# Editing a minibinder against YhfA

The target is protein YhfA from Bacteroidota, and the sequence shown may be one domain of it.

Target: MKVELKRVDNAFHFEAVGAAGVPVNIDANPEVGGNNAGARPMEMILMGLGGCSAIDITLILKKQKQEITDFRIHIDGDREANATPAVFTNIRIHYALSGNLDEQKVKRAIDLSMDKYCSVTAILNKTAQISYTFSINAVSVEV

Starting binder: SERYKELRRRARTVEDYEAAADQAPEDISDDYALKDGLLDVLFDEEGEESDEARAAHDRFFERNQ

Backbone model:
């Protein structure tokens, strides 16, 4: 796997491209001289977690003959206090799904991703506790 | 590669998918095609899993690598 980053301003705005050739924007907080023109690097770690697991879950639900009509993901992460560098120590994911979906099949799909398929989860689990919740049609499902 | 595509199309067991993955281009070793094939072992045409299918699927992840 190869990626390329290019600085595109005189500060901290970078464009990154991978295999698809579609740019992703990265920038720093204005308080440190950025222009807020892209995601923060640590936000991109959470975006990678959400995206990797979302692709897994979408594929698994398709195999389970479950059709989603909307899929949103909310992620919140805590970093080490008073550390530099400060890694994520706790990450919470909420999977908000819509459709005529079986609750147990949705839970199975998420668990398969978290336990078996998601490489980003496997990486982050080395230093963070990752937990999730999910909802179907805005009704939260307790684990 | 045509050999990889042929092996995946004919695959039925976890061992078959492992053999197909050995013929995969280097850039797809962790990709969608392998996940798709492993999930075809786990789930039947109706989207259900049996105890036997689950056991076969889980053996892939039990390898000491």
């Amino acid at each position: 796997m190869k990626v390329e980053l290019k600085r595109v301003d005189n500060a901290f705005h970078f464009e990154a491209v991978g295999a698809a050739g579609v740019p992703v924007n990265i920038d720093a907080n204005p308080e440190v001289g950025g222009n807020n023109a892209g995601a923060r690097p640590m936000e991109m770690i959470l975006m990678g977690l959400g995206g990797c697991s979302a692709i897994d879950i979408t594929l698994i639900l398709k195999k389970q003959k479950q059709e989603i009509t909307d899929f949103r993901i909310h992620i919140d992460g805590d970093r080490e206090a008073n550390a530099t560098p400060a890694v994520f120590t706790n990450i919470r994911i909420h999977y908000a799904l819509s459709g005529n979906l079986d609750e147990q099949k949705v839970k199975r799909a998420i668990d398969l991703s978290m336990d078996k398929y998601c490489s980003v989860t496997a990486i982050l689990n080395k230093t963070a506790q990752i937990s999730y919740t999910f909802s179907i049609n805005a009704v939260s499902v307790e684990v | 590669s045509e050999r990889y595509k042929e092996l995946r199309r004919r695959a039925r067991t976890v061992e078959d998918y492992e053999a197909a993955a050995d013929q995969a281009p280097e850039d797809i070793s962790d990709d969608y095609a392998l996940k798709d094939g492993l999930l075809d072992v786990l789930f039947d045409e109706e989207g259900e899993e049996s105890d036997e299918a689950r056991a076969a699927h889980d053996r892939f992840f039990e390898r000491n690598q």

All structures and binding outcomes here are computed predictions, and none has been measured experimentally.

## Candidate 1

The binder receives four edits: L to Y at position 39, D to I at 40, E to Q at 46 and E to Q at 49. Computed binding drops sharply, and the starting design remains the template, the best so far.

In the template, L39 of helix 3 lies against target L59, I60, K63 and Y117. Binder D40 and E49 form salt bridges with target K63 and R108, while E46 only grazes the target. The candidate cannot be placed reliably. Crowding at 39 and the lost charges are plausible causes, but cannot be separated.

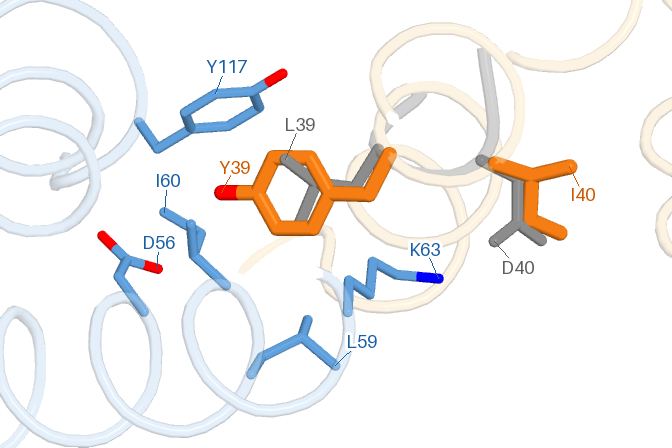
L39Y and D40I near target D56, L59, I60, K63 and Y117, with old side chains gray, new ones orange and target residues blue. The close-ups each come from a single predicted structure, whose polar contacts are dashed; a bond that most other predictions lack is treated as absent in the text.

## Candidate 2

The edit is A to E at position 55, in binder helix 4. Computed binding holds level. Neither side chain makes lasting contact with the target, so the added charge has no evident partner. The template stays.

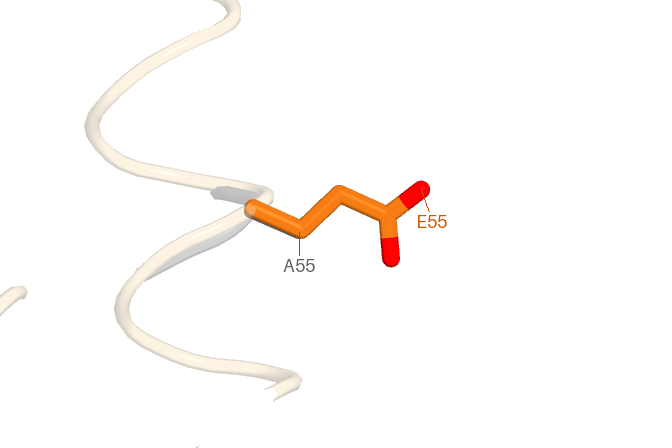
A55E, with no target residue near enough to draw.

## Candidate 3

This candidate combines D to E at position 40, E to D at 45, E to R at 48 and F to V at 61. Computed binding goes down, and the edits are dropped.

Binder E40 loses the salt bridge to target K63, R48 loses the one to target K105, and D45 remains peripheral. Binder F61 rested on target K116 and Y117, whereas the smaller V61 meets D115. Other contacts rearrange, with binder K35 and L38 leaving target Y117 and L42 reaching it. No single edit can be blamed.

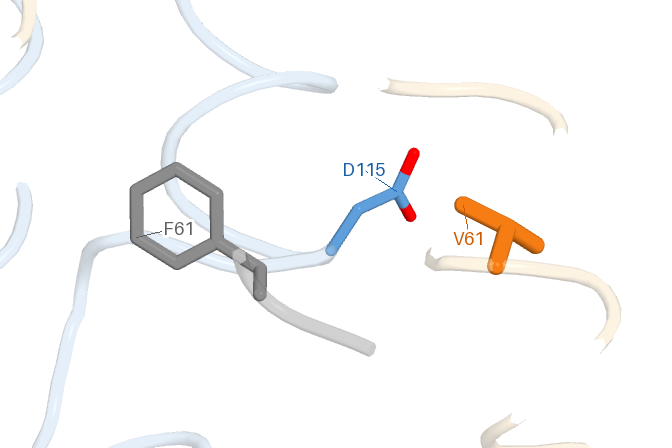
F61V beside target D115, with the old binder laid onto the new pose.

## Candidate 4

Binder helix 2 takes the edit P to Y at position 25. Computed binding rises greatly, and this candidate becomes the template.

Neither residue has a stable contact with the target, so the contacts do not explain the gain. Proline lacks the backbone NH used in helical hydrogen bonding, and replacing it may steady the binder's fold.

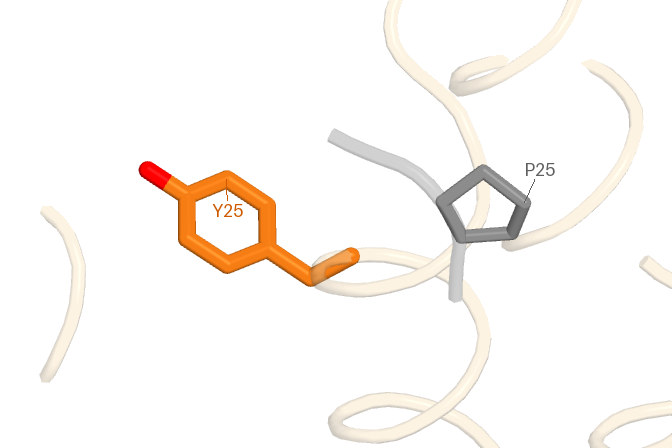
P25Y, with the old binder laid onto the new pose and no target residue near enough to draw.

## Candidate 5

The edit is K to V at position 35, in helix 3. Computed binding falls steeply, so K35 is kept.

The binder's lysine forms a salt bridge with target D56, hydrogen-bonds to the backbone of target Y117 and packs against that residue. Valine preserves only the packing, which suggests that the long reach and charged tip matter.

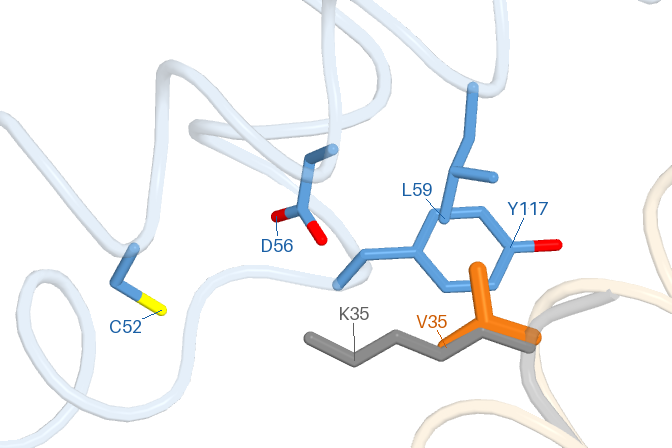
K35V among target C52, D56, L59 and Y117.

## Candidate 6

A binder loop takes the edit E to D at position 45. Computed binding is essentially unchanged, and the template stands. Both acids merely brush target K65, so shortening the side chain has little to disturb.

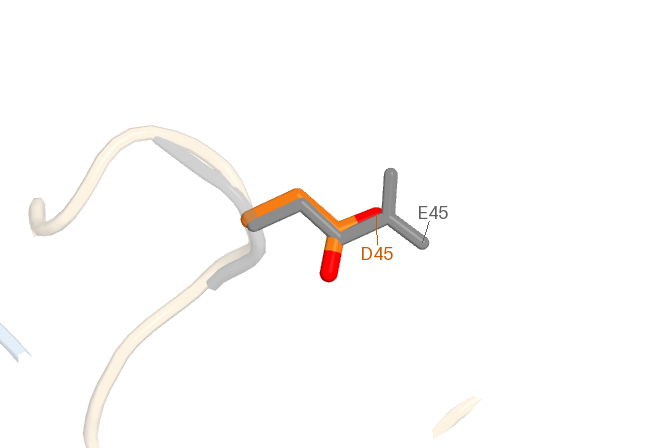
E45D, with no target residue in drawing range.

## Candidate 7

In the same loop, the edit is E to W at position 48. Computed binding goes down by a wide margin, and E48 stays.

The glutamate pairs with target K105. Tryptophan can lie against that lysine but cannot balance its charge. Together with the R48 of candidate 3, this suggests that the site favors an acid.

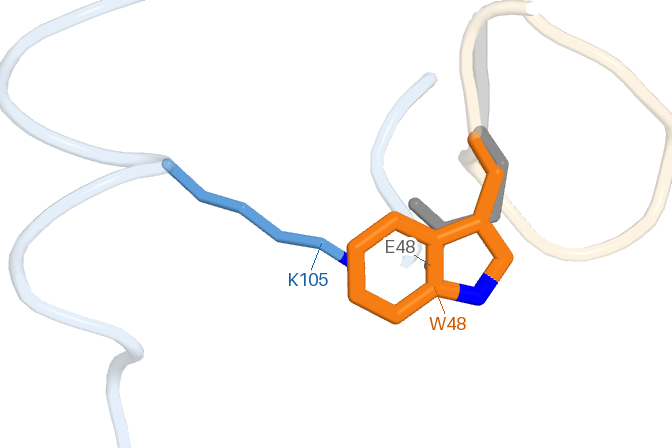
E48W next to target K105.

## Candidate 8

Near the binder's C terminus, the edit is N to H at position 64. Computed binding hardly moves. Neither residue engages the target consistently, and the edit is not carried forward.

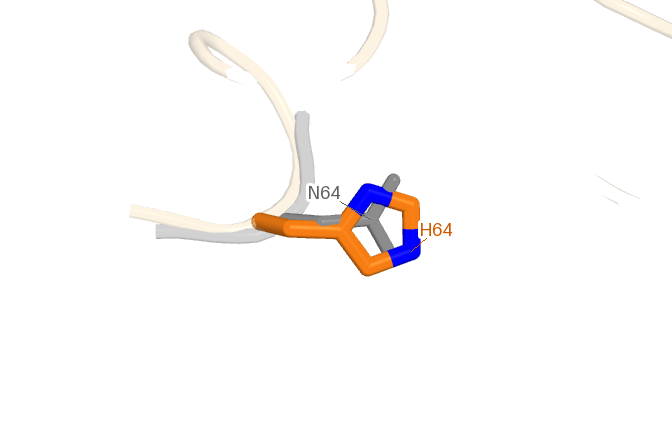
N64H, with no target residue close enough to show.

## Candidate 9

The edits are K to R at position 35, F to I at 43, E to D at 46 and F to M at 61. A large fall in computed binding follows, leaving the template in place.

Binder R35 preserves the lysine's interactions, M61 still lies on target K116 and Y117, and D46 remains marginal. The clearest change is at 43: phenylalanine covers target I60, K63, Q64 and L112, whereas isoleucine reaches only K63 and Q64. Losing the ring may be costly, although this candidate does not isolate it.

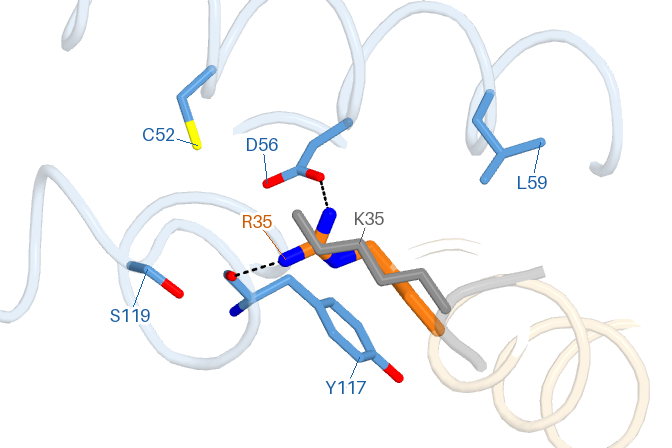
K35R among target C52, D56, L59, Y117 and S119.

## Candidate 10

Here E to D at position 46 is made alone. Computed binding stays about level, and the template is retained.

The binder's glutamate skims target K65, and aspartate skims Q64, K65 and K105. This edit is therefore unlikely to account for candidate 9.

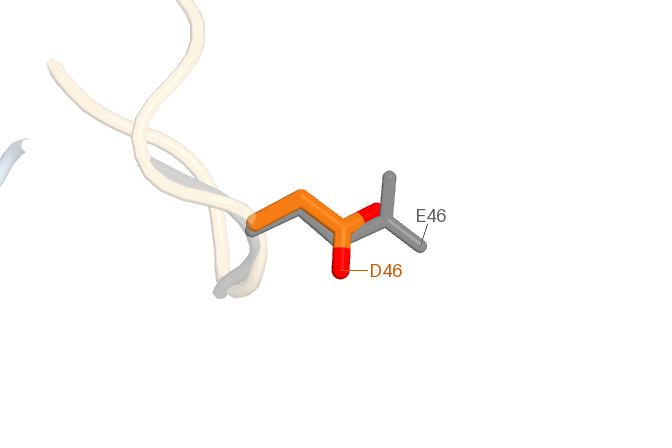
E46D, with no target residue near enough to draw.

## Candidate 11

Helix 4 takes the edit R to V at position 54. Computed binding shows no real change, so the template stays.

Binder R54 sits close to target R108, another positive charge, while valine makes only a glancing contact there. Removing the apparent repulsion brings no benefit, perhaps because flexible arginines can already avoid each other.

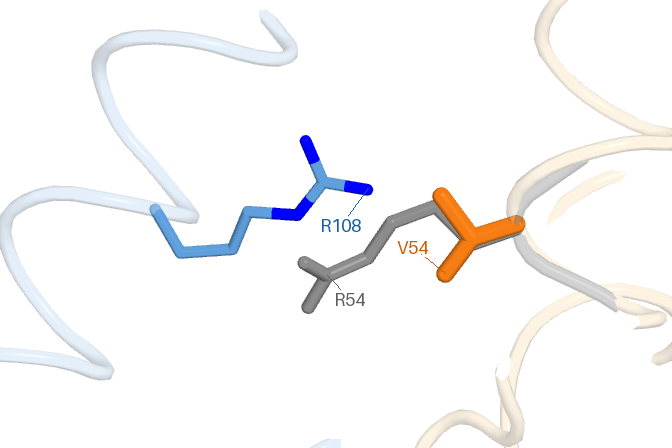
R54V beside target R108.

## Candidate 12

The edit is L to R at position 38, in helix 3. Computed binding drops heavily, and L38 is retained.

Both side chains pack against target Y117. With arginine, however, binder Y32 loses contact with target I55, and binder K35 loses its hydrogen bond to the Y117 backbone. The larger side chain may unsettle the helix's seating.

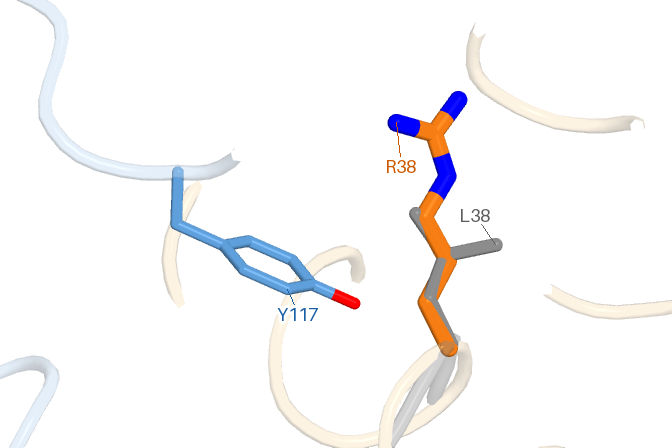
L38R against target Y117.

## Candidate 13

Further along helix 3, the edit is L to I at position 42. Computed binding declines, and the template is unchanged.

Binder L42 rests on target L112, but isoleucine gives up that contact and only grazes target R108. The two are isomers, so shape probably matters: isoleucine branches closer to the backbone.

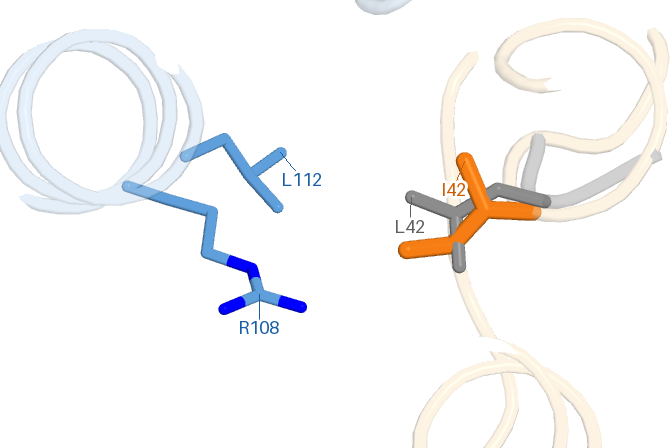
L42I near target R108 and L112.

## Candidate 14

This candidate carries L to K at position 42, E to A at 49, R to T at 54 and F to D at 61. Computed binding goes far down, and none of the edits is kept.

No dependable pose emerges. Charges replace the hydrophobic binder residues that met target L112, K116 and Y117, and alanine cannot form the salt bridge to target R108. Any of these could contribute, while candidate 11 makes the loss of R54 a less likely cause.

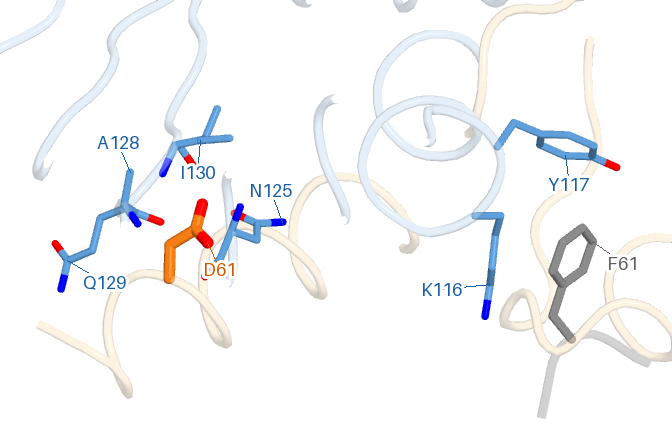
F61D near target K116, Y117 and N125, with the variant laid onto the template's pose.

## Candidate 15

The edit is L to F at position 38. Computed binding decreases sharply, so leucine stays.

The binder's new ring still packs against target Y117, and the contacts do not explain the loss. Since arginine also fares poorly, the site may lack room for anything larger than leucine.

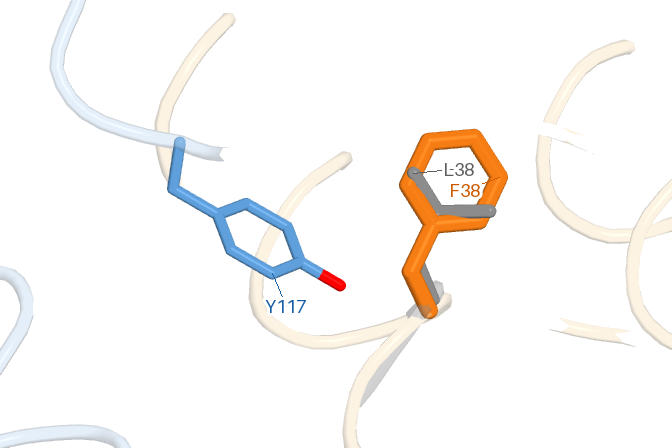
L38F against target Y117.

## Candidate 16

The edits are A to F at position 21, Q to A at 23, F to Y at 43 and A to E at 55. Computed binding goes up, and this candidate becomes the template.

Binder Y43 keeps the ring against target I60, K63 and Q64, gives up L112 and adds a hydrogen bond to Q64. The backbone of binder G47 gains a hydrogen bond to target K105. Positions 21, 23 and 55 make no lasting target contact, and the edit at 55 was neutral alone. Y43 is a plausible contributor, but the helix 2 edits could also act through the fold.

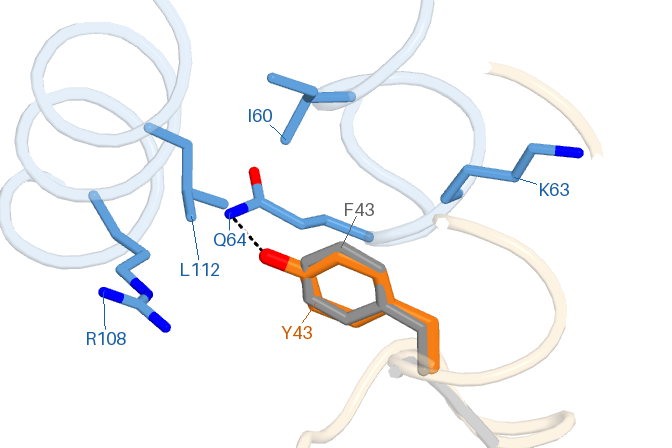
F43Y among target I60, K63, Q64, R108 and L112.

## The final design

Candidate 16 is the best overall, carrying F21, A23, Y25, Y43 and E55. Its computed binding is far above the starting design's, and its interface is predicted with confidence.

Final binder: SERYKELRRRARTVEDYEAAFDAAYEDISDDYALKDGLLDVLYDEEGEESDEAREAHDRFFERNQ

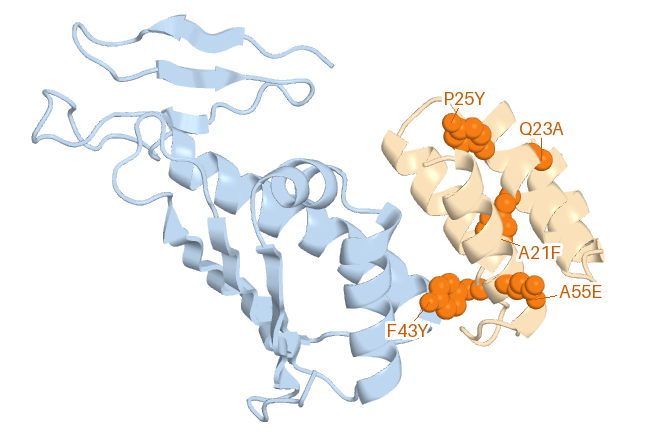
The final complex, with the target pale blue, the binder pale orange and side chains that differ from the start as orange spheres.

## What the predictions favor

Target Y117 is the hub of the modelled interface, surrounded by binder K35, L38, L39, H57 and F61, with H57 also hydrogen-bonding to it. Binder Y32 and L39 cover the hydrophobic patch of target I55, L59 and I60. The predictions favor leucine at binder positions 38 and 42, although L42's contact with target L112 is not evident in the final design. An aromatic ring appears to suit 43, and the support for L39 and F61 likewise comes from contacts and combined edits.

Around this core, the predictions favor complementary charges: binder K35 against target D56, binder D36 and D40 against target K63, binder E48 against target K105, and binder E49 against target R108. Only K35 and E48 are supported by single edits.

The changes to avoid are removing the charge at binder position 35 or 48, enlarging 38, and using isoleucine at 42. Positions 45, 46, 54, 55 and 64 tolerate the single edits tried. Away from the interface, tyrosine is strongly favored over proline at 25, possibly because it helps hold the binder in shape.